The target was a RES domain-containing protein from Rhodococcus, with the sequence: MSASRATPHLAAPPSPDTLRGRFPVHAVPAGTTTYRTHGAKFGPWWFGTSLGGRFDLPGPDGTCYTAESELITLLETWCGIRLIPSPEIAHRVISAVAVTRDLRLADATSNAAIGFGMTSEISTTTDYPLTQQWAQALRAAGFDGIRYWARHEMTHVHACYALFAPSGDQTSTVAAPTDFTVLGTDPLPDRTDLWDALHATAGIEVLDIPGSI

The starting design was a 74-residue minibinder: MTDEEKKEYLKWLAKYVAESLDPESRKKFLELFDKLMKGFTSKNFVKSVAKIVYMKMKLAGSDFISPEDLEYLE

A model of the two together, with the target as the first chain:
Amino acid sequence: MSASRATPHLAAPPSPDTLRGRFPVHAVPAGTTTYRTHGAKFGPWWFGTSLGGRFDLPGPDGTCYTAESELITLLETWCGIRLIPSPEIAHRVISAVAVTRDLRLADATSNAAIGFGMTSEISTTTDYPLTQQWAQALRAAGFDGIRYWARHEMTHVHACYALFAPSGDQTSTVAAPTDFTVLGTDPLPDRTDLWDALHATAGIEVLDIPGSI
Amino acid sequence: MTDEEKKEYLKWLAKYVAESLDPESRKKFLELFDKLMKGFTSKNFVKSVAKIVYMKMKLAGSDFISPEDLEYLE
């Protein structure tokens, strides 16, 4: 027995069969607005497989992250840096987005998740191989995604969604319609209301490049 | 900004964003930064600023990485 505090916190997921139909569900009605900060060159609905994100799937399905509030998308983007260089924000936009069908998300914000071996560590751990095992098990169990608390959002009022779909760009266009729609997009530098809110709440500032470019 | 001022800005930014990384991630970050500086030109300065922030975002595990961010490493 170790004399140190070697307590396991987050268990590996149970089998998809154990989770199917039992893991707590957060229902998201068709047309519900969520938000995503992203690069201006591509649409917001990129389902990535790089395994760089907490709940990334490895393919052929990928993961796209949105949030229930605009402020959360900014808090999560830069992972705690407080002086954000202006060139970094110049190429980014924030989109209001919606999915045109009902979604059944695995609710990682529910106390009922504890019964399956999940703890609040699902939202805070940097053991992404483990959180990605949870994402894979929940996807195999038939969930459309995961509702979870953002690591950099401390109030637990608004959550993030990790949504699952075939990998790549699923953004709906006239030429290639999908369920993944865009309600509106703003250049991030133009959203001074959000920058003022970030400064007031978290002391985050935009840093201009000295000497002008 | 002169080329030297741009290089000093990139060095400062790299040091700043790397301070919050764990030691192993910081080591990986600095290796990537060294490669970035070997390819420095005045015309890629703004892109290099974005690359430095992206390298931090990736090593810190940001969920909001986009395909445009991936292009900054190429």

The site ran from a nonpolar stretch of the target (Ile81, Leu83, Pro85, Leu207, Ile209), met by the binder's first and third helices, to a pocket lined by Arg36, Tyr65, Thr66, Thr73, Glu76 and Thr77, which held the binder's Phe64. The binder's fourth helix lay against the target's Lys41, Phe42, His91 and Arg92. None of these binders was made or assayed, and all structures and binding effects are predictions.

## Positions 46 and 56

With glutamate in place of Val46 and phenylalanine in place of Lys56, the mutant scored level with the start. Glu46 still lay against the target's Pro87, while Phe56 added the target's Cys79 to an existing contact with Ile81. Neither swap was kept.

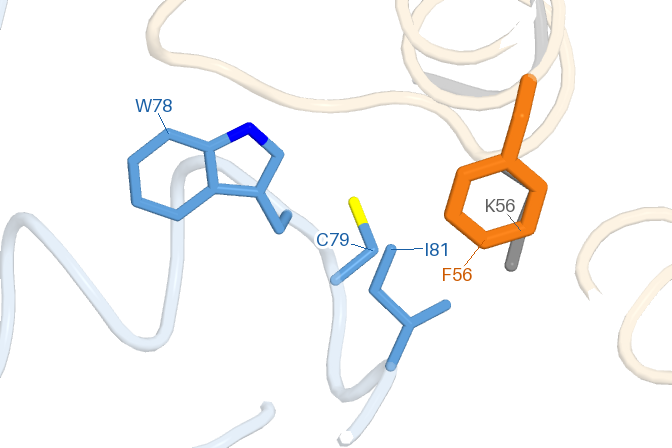
Phenylalanine (orange) in place of Lys56 (gray), with the target's Trp78, Cys79 and Ile81 (blue). Throughout, dashed lines are the polar contacts of just the one model drawn; the text counts only contacts that most of the models share.

## Position 50

Valine in place of Ala50 raised the predicted affinity. In the third helix, alanine had only grazed the target's Glu88, whereas valine reached Pro87 and His91, probably filling spare room beside their rings. This became the best design so far.

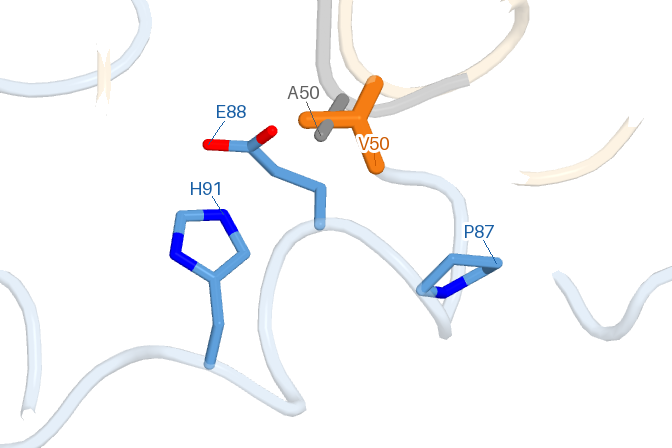
Valine in place of Ala50, near the target's Pro87, Glu88 and His91.

## Positions 50 and 72

Phenylalanine in place of Val50, with isoleucine in place of Tyr72, scored far below the best design so far. Phe50 added the target's Glu88 to its contacts, but Ile72 lost tyrosine's hold on His91, and the binder's Met57 left the target's Trp78. The larger ring may have displaced the helix, although either swap could have been responsible.

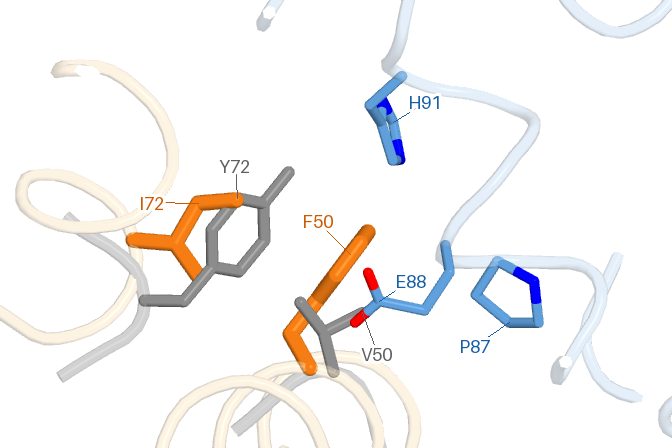
Phenylalanine in place of Val50 and isoleucine in place of Tyr72, with the target's Pro87, Glu88 and His91.

## Positions 61 and 64

Predicted affinity fell steeply with alanine in place of Gly61 and leucine in place of Phe64. The mutant could not be placed reliably on the target. In the binder's loop, Gly61 had made a backbone hydrogen bond to the target's Tyr128, and Phe64 had occupied the pocket. Alanine may have restricted the turn, or leucine underfilled the pocket.

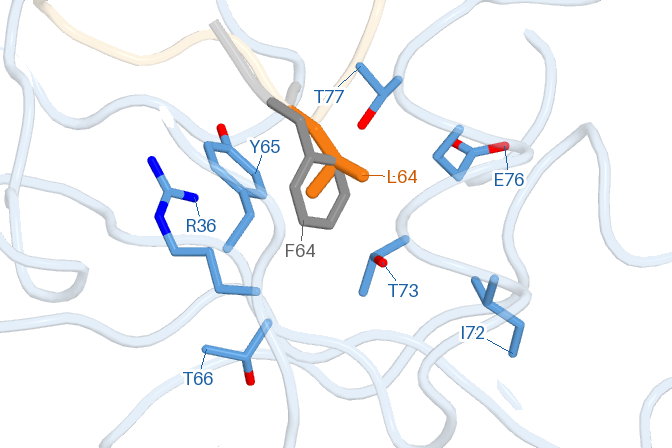
Leucine in place of Phe64, among the target's Arg36, Tyr65, Glu76 and Thr77.

## Positions 62 and 71

The mutant with leucine in place of Ser62 and tyrosine in place of Glu71 was far inferior by the score. Serine had hydrogen-bonded to the backbone of the target's Glu76 and Thr77. Leucine, lacking a hydroxyl, met Gly52 instead, and neighbouring loop residues lost hydrogen bonds too. Tyr71 also gave up a salt bridge with the target's Lys41, so two polar anchors disappeared together.

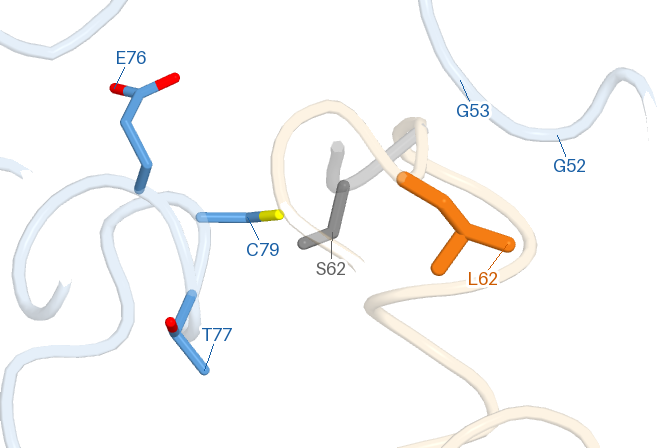
Leucine in place of Ser62, with the target's Gly52, Glu76 and Thr77.

## Position 46

Asparagine in place of Val46 left predicted affinity essentially unchanged. Like valine and glutamate, it rested on the target's Pro87, suggesting that this contact did not require a nonpolar side chain. Valine stayed.

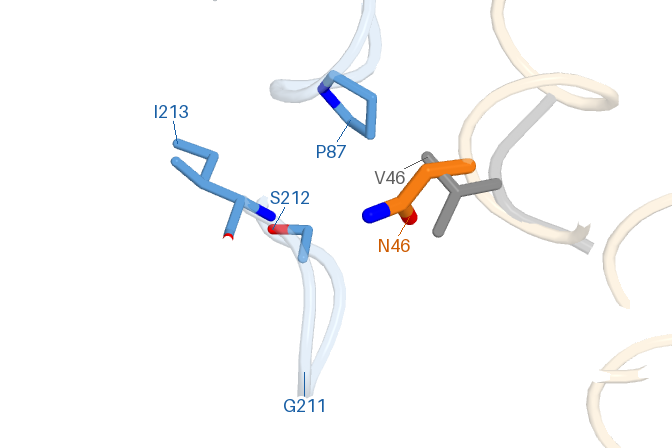
Asparagine in place of Val46, near the target's Pro87 and Ser212.

## Positions 56 and 70

Tyrosine in place of Lys56, with lysine in place of Leu70, scored above the best design so far. Tyr56 retained lysine's hydrogen bond to the backbone of the target's Cys79 and its contact with Ile81, and also packed against Cys79. Position 70 had no lasting target contact with either residue. A ring that could both pack and hydrogen-bond offered a plausible explanation, but tyrosine was not tried alone. Both swaps were carried forward.

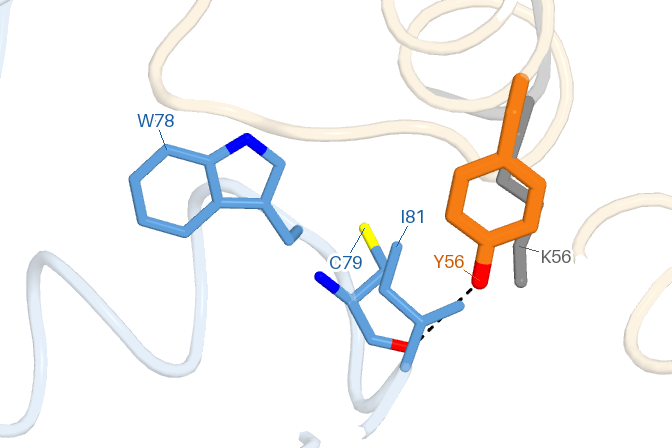
Tyrosine in place of Lys56, with the target's Trp78, Cys79 and Ile81.

## Position 64

Tryptophan in place of Phe64 scored about the same. It kept all of phenylalanine's pocket contacts and reached the target's Ala67, while the binder's Ser62 and Asp63 each lost a hydrogen bond. The pocket seemed to accept a larger aromatic ring without rewarding it, and phenylalanine remained.

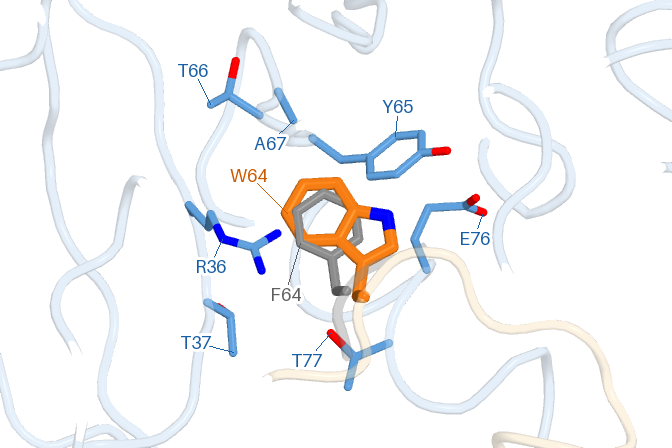
Tryptophan in place of Phe64, with the target's Arg36, Tyr65, Ala67 and Thr77.

## Position 69

With serine in place of Asp69, predicted affinity dropped sharply. Aspartate, in the fourth helix, had formed a salt bridge with the target's Arg92, which the short, uncharged serine hardly reached. The binder's Met57 also lost contact with that arginine. As a single swap, this pointed clearly to the value of the charge pair.

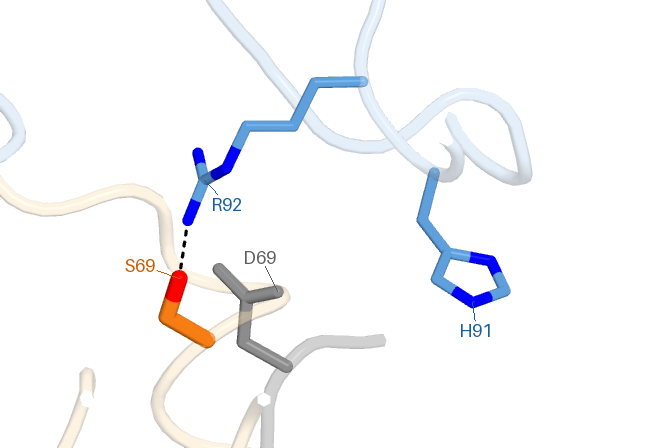
Serine in place of Asp69, near the target's His91 and Arg92.

## Position 63

Threonine in place of Asp63 made no appreciable difference to the score. It still touched the target's Tyr65, but lost hydrogen bonds to Tyr148 and the Arg54 backbone. Removing a negative charge from beside the target's Glu76 may have offset that loss. Aspartate was retained.

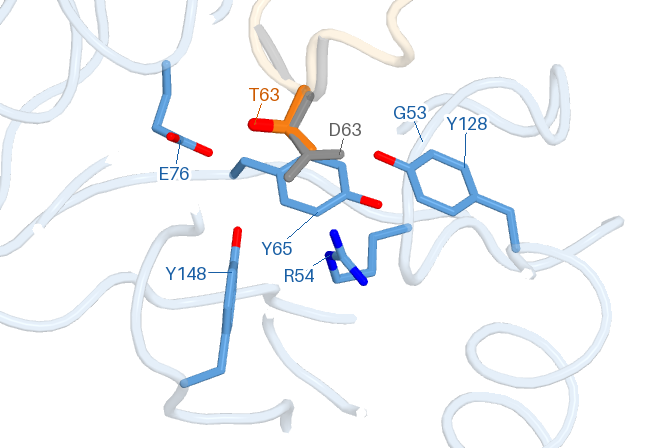
Threonine in place of Asp63, with the target's Arg54, Tyr65, Glu76 and Tyr148.

## Positions 60 and 64

Proline in place of Ala60, with methionine in place of Phe64, scored far below the best design so far. No dependable binding arrangement emerged. Ala60 had rested on the target's Cys79, and proline may have distorted the end of the third helix. Alternatively, flexible methionine may have been a poor substitute for a ring in the pocket.

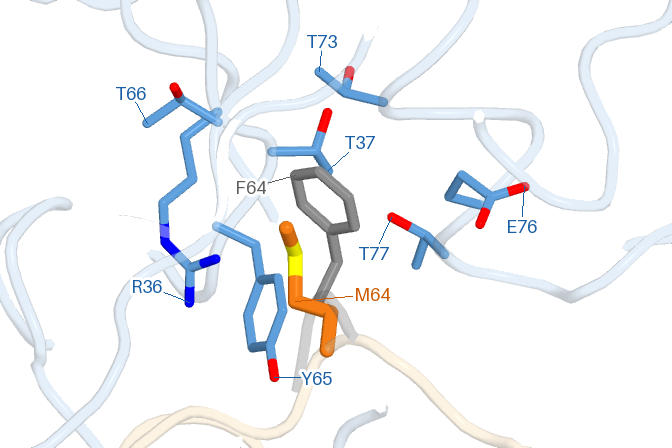
Methionine in place of Phe64, laid onto the earlier design's pose, with the target's Arg36, Tyr65, Glu76 and Thr77.

## Positions 16 and 68

Predicted affinity held steady with glutamine in place of Tyr16 and aspartate in place of Glu68. Gln16, in the first helix, still touched the target's Leu83, but lost Ile81 and the hydrogen bonds to the Arg82 and Leu83 backbone. Asp68 reproduced glutamate's contacts along the target's Gly39 to Phe42, so the shorter acid apparently sufficed. Neither swap was adopted.

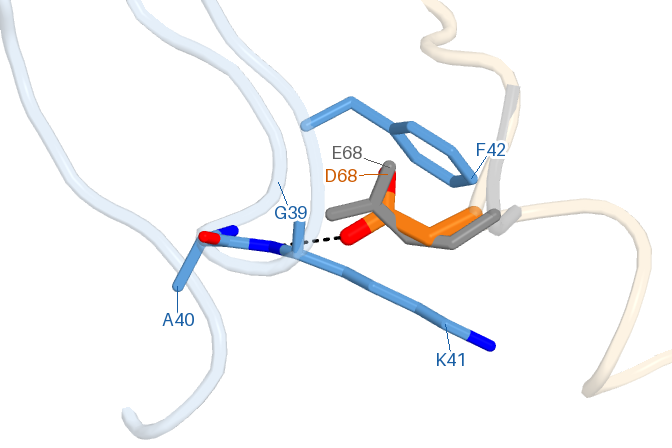
Aspartate in place of Glu68, with the target's Gly39, Ala40, Lys41 and Phe42.

## Positions 1 and 57

Leucine in place of both Met1 and Met57 was inferior by the score. Leu1 preserved a contact with the target's Pro210. Leu57 stayed on the target's Trp78 but exchanged Arg92 for Cys79, and the binder's Ile65 and Ser66 lost hydrogen bonds to the target. Branched leucine may have fitted less well at 57, though that swap was not isolated.

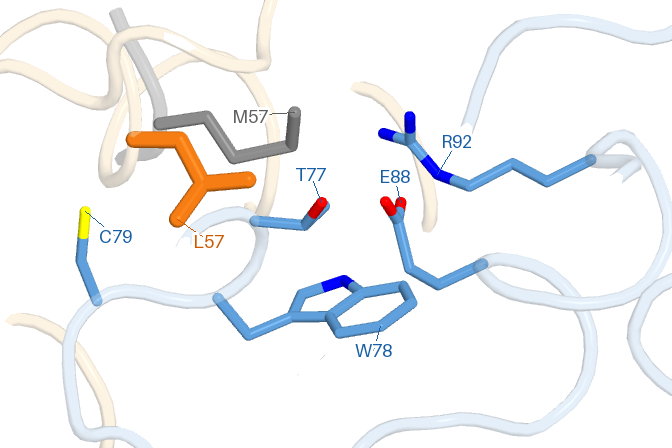
Leucine in place of Met57, with the target's Trp78, Cys79 and Arg92.

## Positions 16 and 60

Aspartate in place of Tyr16 and valine in place of Ala60 caused a large fall in predicted affinity. Asp16 kept only the target's Leu83, as glutamine had, so tyrosine's lost contacts seemed an insufficient explanation. Val60 still met the target's Cys79 and added a backbone hydrogen bond to Arg151. A charge against nonpolar Leu83, or branching at the helix end, may have been costly.

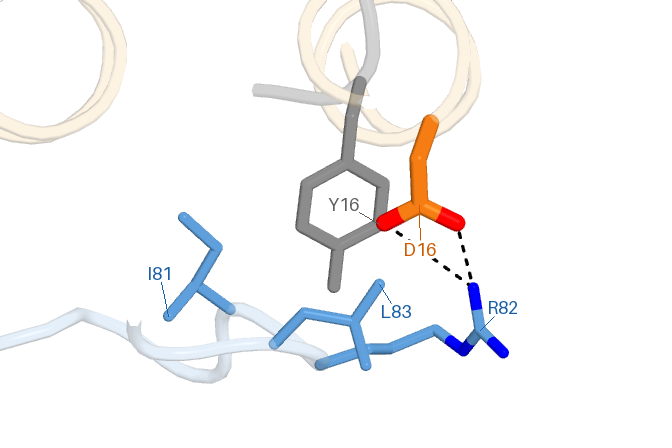
Aspartate in place of Tyr16, with the target's Ile81, Arg82 and Leu83.

## Positions 9 and 53

The mutant with phenylalanine in place of both Tyr9 and Val53 was superior by the score. Position 9 moved from the target's Pro210 onto Leu207 and Ile209. Phe53 kept valine's contacts with the target's Pro85 and Glu88 and extended to Trp78, Ile81 and Ile84. Both rings plausibly buried more nonpolar surface, though their contributions could not be separated. This became the best design so far.

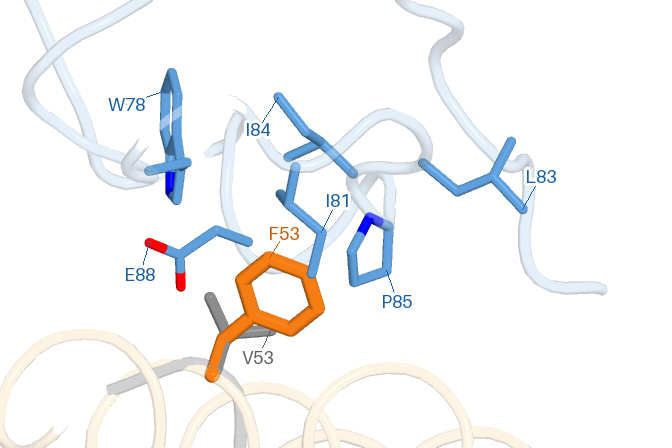
Phenylalanine in place of Val53, with the target's Trp78, Ile81, Ile84, Pro85 and Glu88.

## Positions 20 and 65

Leucine in place of Ser20, with phenylalanine in place of Ile65, scored far lower. Leu20 turned a glancing contact with the target's Ile81 into packing, and Phe65 gained a backbone hydrogen bond to Arg36. The binder's Tyr56 lost its hydrogen bond to the target's Trp78, but the contacts did not account for so large a fall.

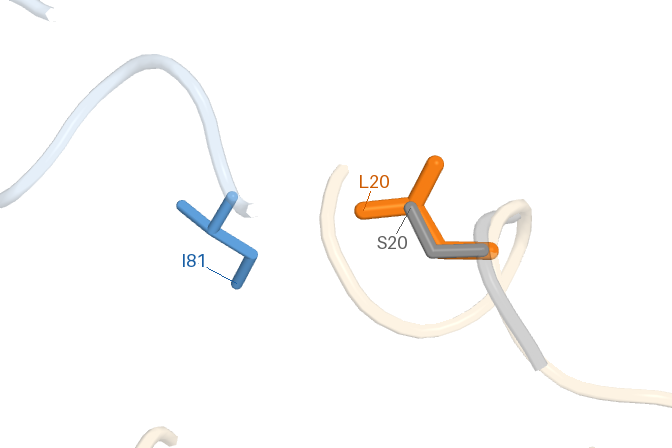
Leucine in place of Ser20, beside the target's Ile81.

## Positions 56 and 64

Tryptophan in place of Tyr56 and proline in place of Phe64 sent predicted affinity far down. The mutant's position on the target was uncertain. Tyr56 had packed against the target's Ile81 and hydrogen-bonded to the Trp78 backbone. Tryptophan may have been too bulky there, while proline probably bent the loop and left the pocket largely empty.

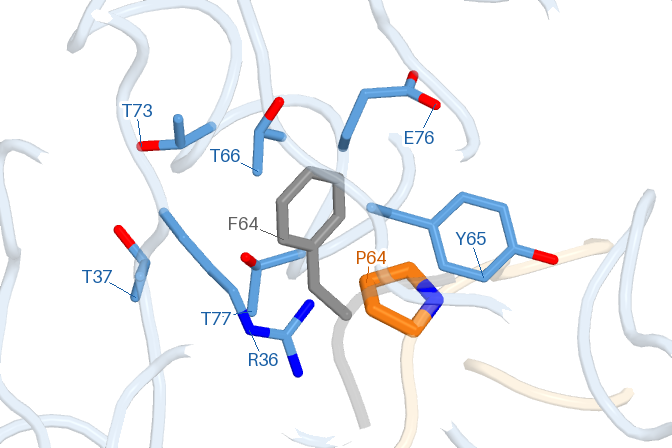
Proline in place of Phe64, with the target's Arg36, Tyr65, Glu76 and Thr77.

## The resulting design

The best design overall carried Phe9, Val50, Phe53, Tyr56 and Lys70. It scored far above the start, with a confidently predicted interface, and had the sequence: MTDEEKKEFLKWLAKYVAESLDPESRKKFLELFDKLMKGFTSKNFVKSVVKIFYMYMKLAGSDFISPEDKEYLE

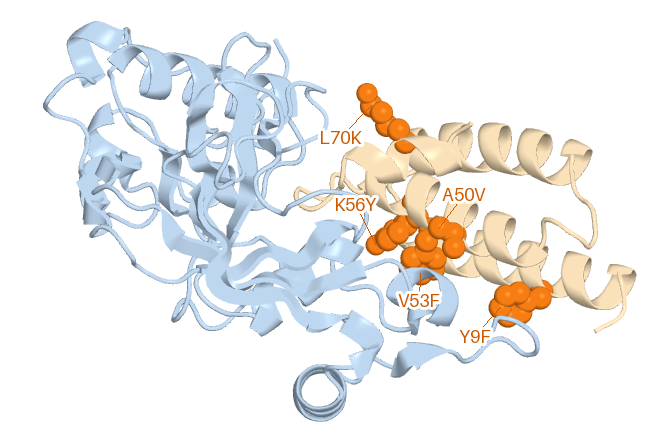
The final complex, with the target pale blue, the binder pale orange and side chains that differ from the start as orange spheres.

The predictions favored broad nonpolar packing held in position by polar anchors. On the binder, that meant valine at 50 against the target's Pro87 and, on evidence from paired swaps, aromatic rings at 9, 53 and 56 over the target's Leu207, Ile209 and Trp78 to Pro85. The pocket accepted phenylalanine or tryptophan at 64, and every mutant without an aromatic ring there fared badly, although each carried a second swap.

Among the polar contacts, the clearest preference was for an acid at 69 opposite the target's Arg92. Paired swaps also supported keeping Gly61, Ser62 and Glu71, while 46, 63 and 68 tolerated the substitutes tried. The predictions argued against removing the Arg92 salt bridge and, less certainly, against a large ring at 50, leucine at 57, an acid at 16, or proline and added bulk at 60 to 62.